# Side-chain preferences of a minibinder designed against AseR

The target was the HTH-type transcriptional repressor AseR from Bacillales.

Target sequence: MEKTIIGLEQAAQTLKLLGDKTRLTILGLVKNGECCVCEFVEVLQMSQPSVSQHLRKLRDAGLVKEQRRGQWIFYSLNTAHETYPIIRQVLDQIPGQQKKLKALAEAGLRIQCD

Starting binder sequence: SEEELRRARKEAYALIVKAMKRGAPKDELYELERKFNEIRGMFDKPIEEQIRRYRRLIREAKRVLAQ

Here is the predicted structure of the unmutated complex.
Amino acid sequence: MEKTIIGLEQAAQTLKLLGDKTRLTILGLVKNGECCVCEFVEVLQMSQPSVSQHLRKLRDAGLVKEQRRGQWIFYSLNTAHETYPIIRQVLDQIPGQQKKLKALAEAGLRIQCD
Amino acid sequence: SEEELRRARKEAYALIVKAMKRGAPKDELYELERKFNEIRGMFDKPIEEQIRRYRRLIREAKRVLAQ
Repeated sequence: MEKTIIGLEQAAQTLKLLGDKTRLTILGLVKNGECCVCEFVEVLQMSQPSVSQHLRKLRDAGLVKEQRRGQWIFYSLNTAHETYPIIRQVLDQIPGQQKKLKALAEAGLRIQCD
Repeated sequence: SEEELRRARKEAYALIVKAMKRGAPKDELYELERKFNEIRGMFDKPIEEQIRRYRRLIREAKRVLAQ
């Protein structure tokens, strides 16, 4: 119905972006919601420039979108993008990251409201 | 040190999230968040200055939470 066949070049570029454990973790963290940069920093234990670099790659490729709310920038899956079905299929076949978000909330470091 | 910076940033962040969840006054929360983002953008400043600014912010956040 809304299943669109994407071109081989776009598919290859998308899969190349997914071939990174950090970017897969980021996508898993936003699989069913959203996260801000600070939450990624806490979960990934990486420098903010490094996290931002991964987020920029995902955003520029259209896999995530950003939204400013107050002083924070949140990231979520771009469900309208033609590559979304491939992304979702991959995320459904790998371990979820929701436990990391729960741990973040229990530590008082989660901005996203329930 | 880098580790001290990380701990100070994490504590400041946690206190600001706590203030947000408790419904701190909007103007005070806005200032805490603005200052936090400002310090995060100081990648080129000496680590000790960044730590000093986070520690000042921590005291401000604790004052807001004590209200």

All structures and outcomes described here were predicted computationally, and none was tested by experiment.

## Positions along binder helices 1 and 2

Round 1 introduced E33L into helix 2 of the starting binder, and the variant ranked lower. The mutation replaced a carboxylate with a hydrophobic group. Neither binder could be placed reliably on the target, so contacts offered no explanation.

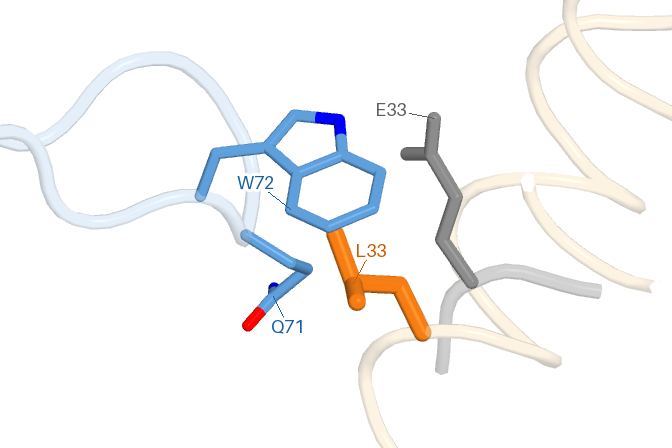
Binder mutation E33L near target Q71 and W72, with the old side chain in gray, the new one in orange and target residues in blue. Throughout, dashed lines are the polar contacts of just the one model drawn; the text follows the consensus of the predictions, so the two can differ.

In round 2, K21Y in helix 1 was disfavored by the calculation. Exchanging a flexible cation for an aromatic ring left the binding mode unresolved, and the starting design remained the parent for the next mutation.

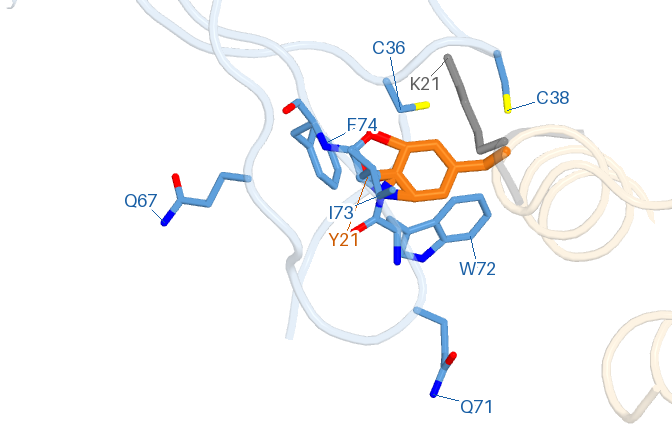
Binder mutation K21Y with target residues including C38, Q71 and W72, the parent superimposed on the variant's pose.

Round 3 tested K10L, also in helix 1, which was predicted to diminish binding. This added hydrophobic surface likewise produced no well-defined complex from which to read a cause.

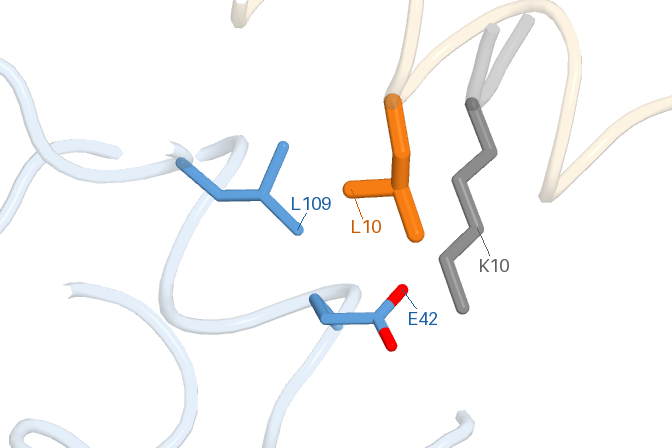
Binder mutation K10L near target E42 and L109.

In round 4, R6Y near the start of helix 1 ranked about level with the parent. The binder's placement was uncertain with either side chain, and arginine was retained.

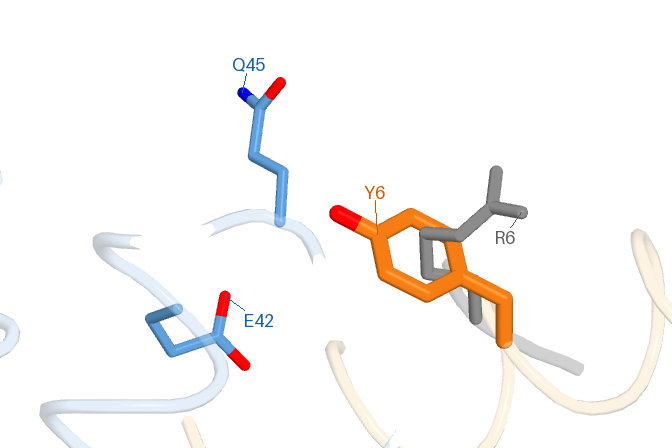
Binder mutation R6Y near target E42 and Q45.

## The surface around target W72 and C38

Round 5 made the helix 1 mutation I16T, which was predicted to improve binding. The binder now adopted a defined position, with its T16 against target W72. Threonine keeps the β-branching of isoleucine but is smaller and more polar, and it may have fitted more easily beside the bulky indole. With no reliable earlier complex for comparison, this reading was tentative. The variant became the parent.

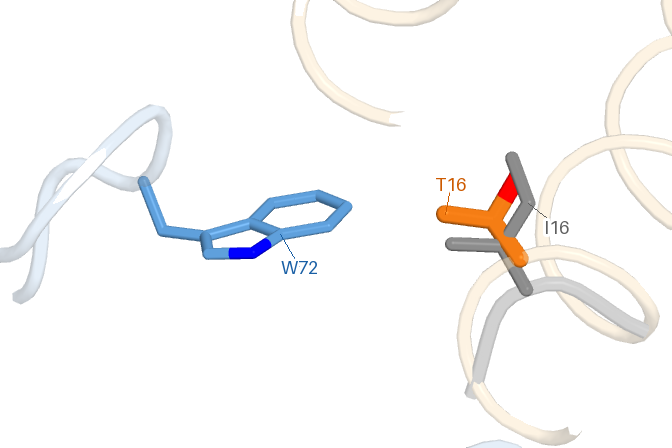
Binder mutation I16T beside target W72.

In round 6, E33Q was inferior by the score. In the parent, binder E33 lay against target Q71 and W72 and formed a hydrogen bond to W72. With glutamine, the binder's placement became uncertain again. The two side chains are nearly the same size, which suggested that the charged carboxylate mattered, perhaps as a stronger acceptor for the indole NH.

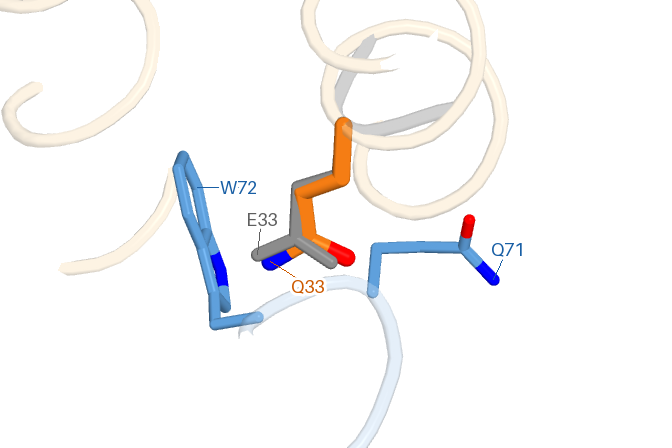
Binder mutation E33Q with target Q71 and W72, the variant superimposed on the parent's pose.

Round 7 introduced Y13M in helix 1, and the variant ranked higher. Binder Y13 had contacted target C38, E42, W72, L109 and I111, with a hydrogen bond to the L109 backbone. Methionine kept target C38, E42 and L109 and added E39, while giving up the hydrogen bond and the other contacts.

The surrounding interface also shifted. Binder V17 now met target L109, binder R34 met target Q71, and binder R40 met target V37. Binder M20 lost touch with target I111, and binder K21 lost its hydrogen bond to the backbone of target R110. The slimmer, flexible methionine may have let both helices settle into a fit that outweighed these losses. Y13M was carried forward with I16T.

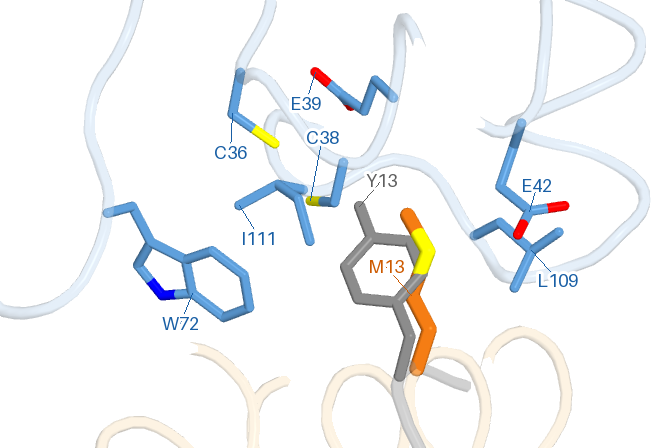
Binder mutation Y13M among target residues including C38, E39, E42, W72, L109 and I111.

In round 8, E33N was predicted to impair binding. Binder N33 still rested against target Q71 and W72, but the hydrogen bond to W72 was gone. The shorter, neutral side chain apparently could not reproduce the polar interaction of glutamate.

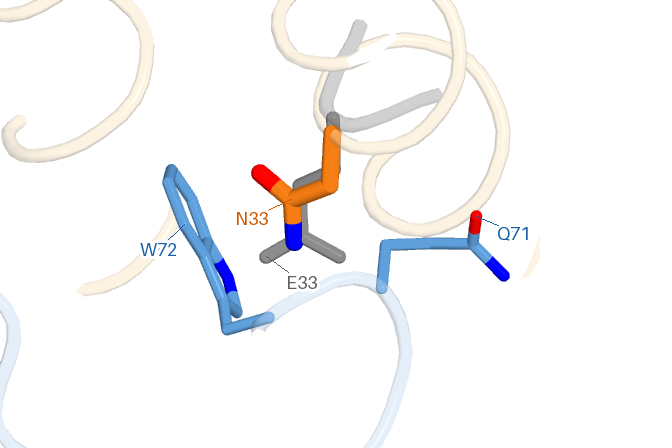
Binder mutation E33N beside target Q71 and W72.

## Target Q48, P49 and the C-terminal loop

Round 9 tested F43G in the loop after binder helix 2, and the variant ranked far lower. Binder F43 had covered target Q48 and P49, whereas glycine made no persistent contact. The contacts of binder R34 with target Q71 and of binder R40 with target V37 also disappeared. Aromatic rings pack well against proline, and this one probably helped hold helix 2 in place, although the flexibility of glycine could also have contributed.

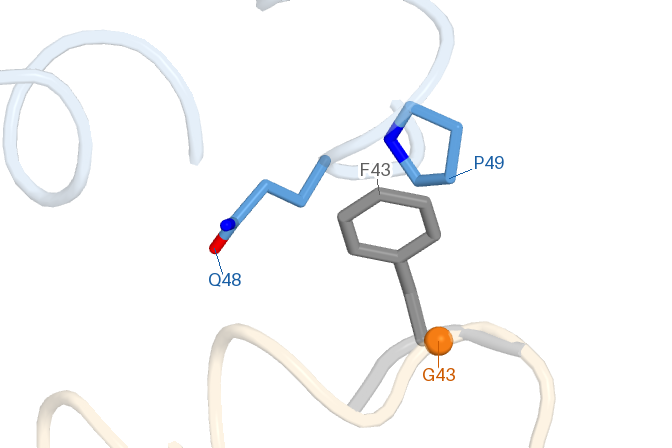
Binder mutation F43G beside target Q48 and P49.

In round 10, the calculation strongly disfavored V17G in helix 1. Binder V17 had sat against target L109, and without it the complex was no longer well defined. Glycine both removes hydrophobic surface and tends to destabilize helices, so either effect could have been responsible.

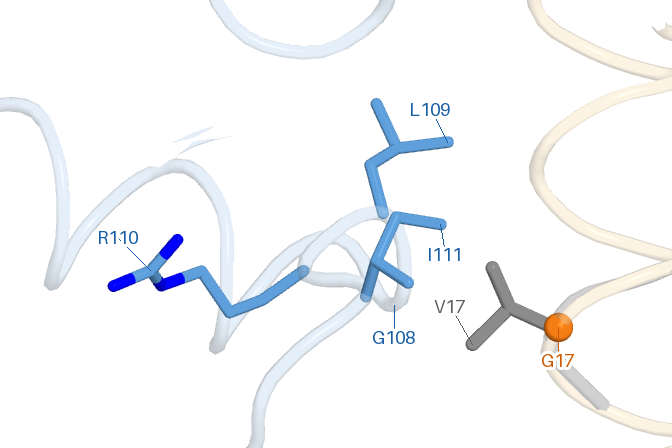
Binder mutation V17G with target G108 to I111, the variant superimposed on the parent's pose.

Round 11 reversed a charge in helix 1 with K21E, which was predicted to diminish binding sharply. Binder K21 had only grazed target R110 and C113, yet the variant could not be placed reliably. Repulsion between the new glutamate and target R110 was a plausible cause, but such light contacts did not explain the size of the effect.

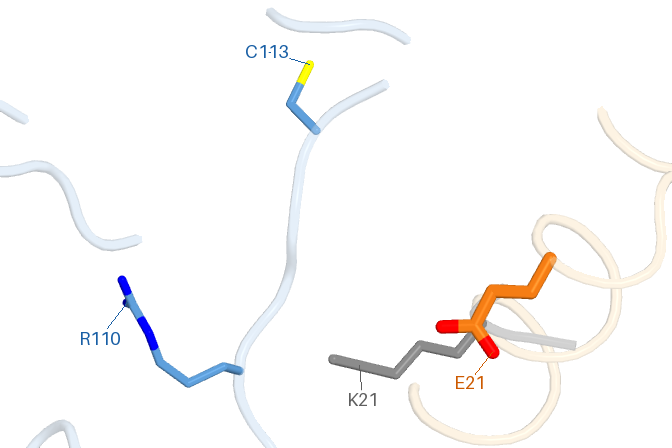
Binder mutation K21E near target R110 and C113.

## The contact face of binder helix 2

In round 12, N37Y was far inferior by the score. Binder N37 had formed a hydrogen bond to the backbone of target Q71 while lying against target W72. The tyrosine variant had no dependable binding mode. A short amide can approach a backbone closely, whereas the much larger ring probably broke that bond and crowded the site.

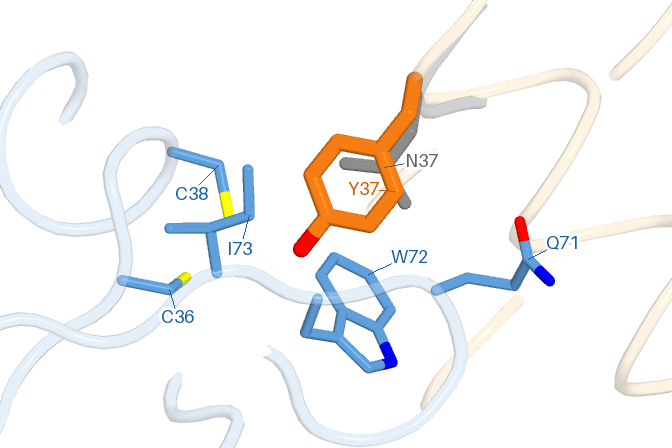
Binder mutation N37Y with target residues including C38, Q71 and W72, the variant superimposed on the parent's pose.

Round 13 introduced R40F, which was predicted to boost binding substantially. Binder R40 had contacted target V37, C38 and Q48. Phenylalanine preserved these contacts and also reached target V41, while binder V17 gained a contact with target G108. The valines and cysteine form a largely nonpolar patch on a target helix, and an aromatic ring probably covered it without the cost of partly burying a charge. R40F joined I16T and Y13M in the parent.

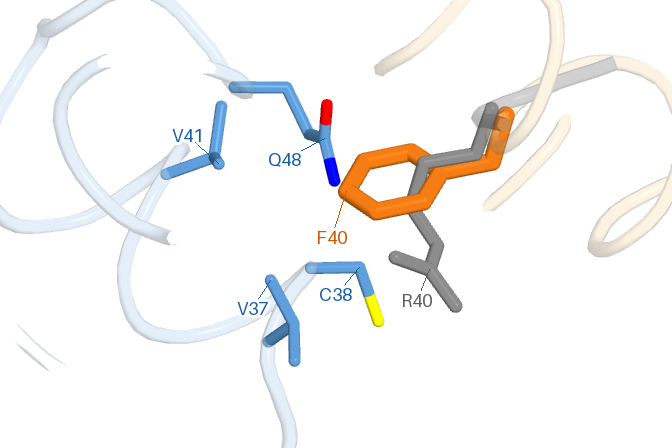
Binder mutation R40F among target V37, C38, V41 and Q48.

In round 14, E33P ranked far below this parent. Binder P33 stayed in contact with target Q71 and W72 but made no hydrogen bond to W72, and binder V17 lost its contact with target G108. Proline lacks a backbone NH, so distortion of helix 2 may have compounded the loss of the carboxylate.

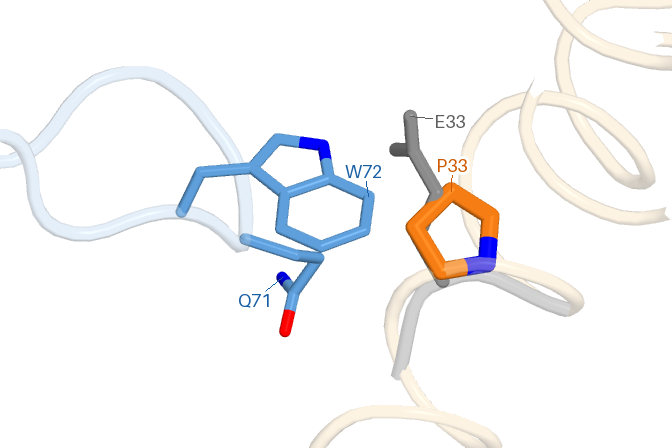
Binder mutation E33P beside target Q71 and W72.

## The edges of the interface

Round 15 tested A14V in helix 1, which was disfavored by the calculation. Binder A14 had only brushed target G108 and L109, whereas valine made fuller contact with L109. The added contact did not account for the result. Valine's lower helix propensity or crowding of the target loop may have outweighed it.

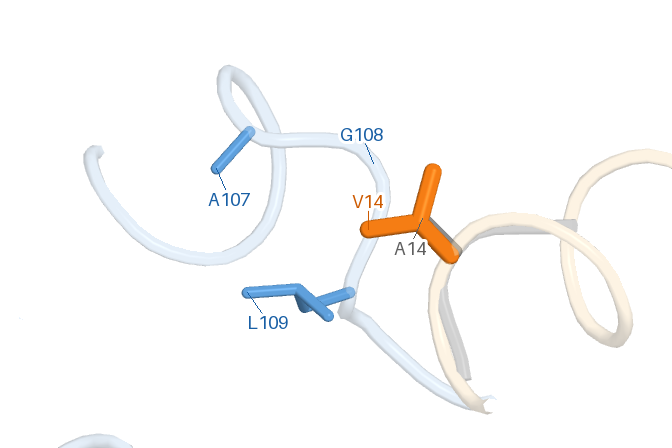
Binder mutation A14V near target A107, G108 and L109.

In round 16, the loop mutation F43W left predicted binding essentially unchanged. Tryptophan lay against target Q48 and P49, as phenylalanine had, and added a hydrogen bond to Q48. Taken with F43G, this suggested that either aromatic ring supplied the useful packing and that the extra bond brought little net benefit. The parent kept F43.

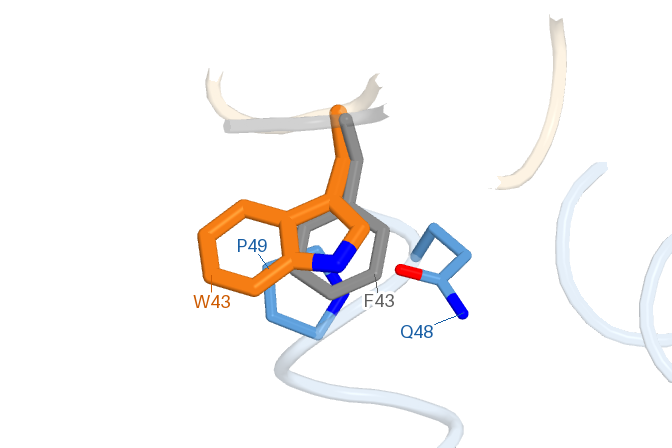
Binder mutation F43W beside target Q48 and P49.

Round 17 made the helix 1 mutation R9N, which was predicted to impair binding severely. Binder R9 had made only glancing contact with target V41, and asparagine made no lasting contact with the target. So small a difference did not explain the outcome, though the lost positive charge or asparagine's poor helix propensity might have contributed.

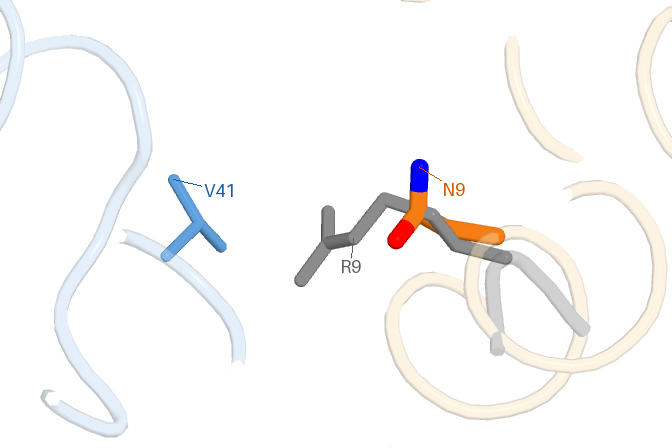
Binder mutation R9N near target V41.

## The interface as a whole

The highest-ranked design was that of round 13. It carried Y13M, I16T and R40F, ranked far higher than the starting binder and had a confidently predicted interface.

Final binder sequence: SEEELRRARKEAMALTVKAMKRGAPKDELYELERKFNEIFGMFDKPIEEQIRRYRRLIREAKRVLAQ

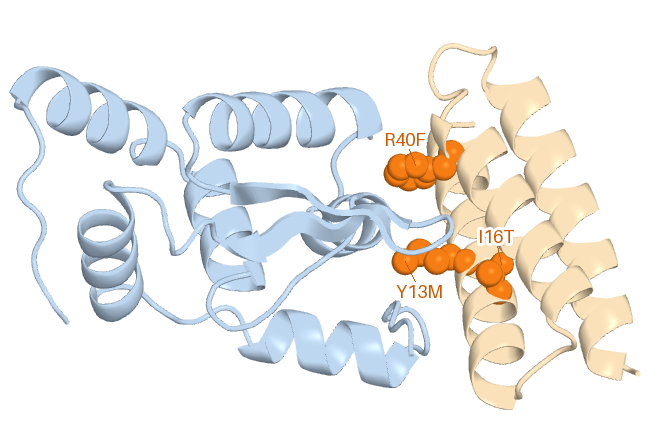
The final complex, with the target in pale blue, the binder in pale orange and the side chains that differ from the start (M13, T16 and F40) as orange spheres.

Around target Q71 and W72, the predictions favored specific polar side chains on the binder: threonine over isoleucine at position 16, glutamate at 33 to hydrogen bond with target W72, and asparagine at 37 to reach the backbone of target Q71. Binder M20, Y30, R34 and F36 also packed in this region but were not varied.

Along the target's helical surface, they favored hydrophobic binder residues: a flexible methionine at 13 against target C38, E39 and E42, phenylalanine at 40 over target V37, C38 and V41, and either phenylalanine or tryptophan at 43 against target Q48 and P49. Near the target's C-terminal loop, they favored keeping binder V17 against target G108 and L109, with a small alanine at 14 and lysine at 21. Binder R9 and K10 were also preferred to the substitutes tried, for less clear reasons.

The changes to avoid in the binder, according to the predictions, were glycine at 17 or 43, a bulky ring at 37, a negative charge at 21, asparagine at 9, and every tested replacement of E33, especially proline.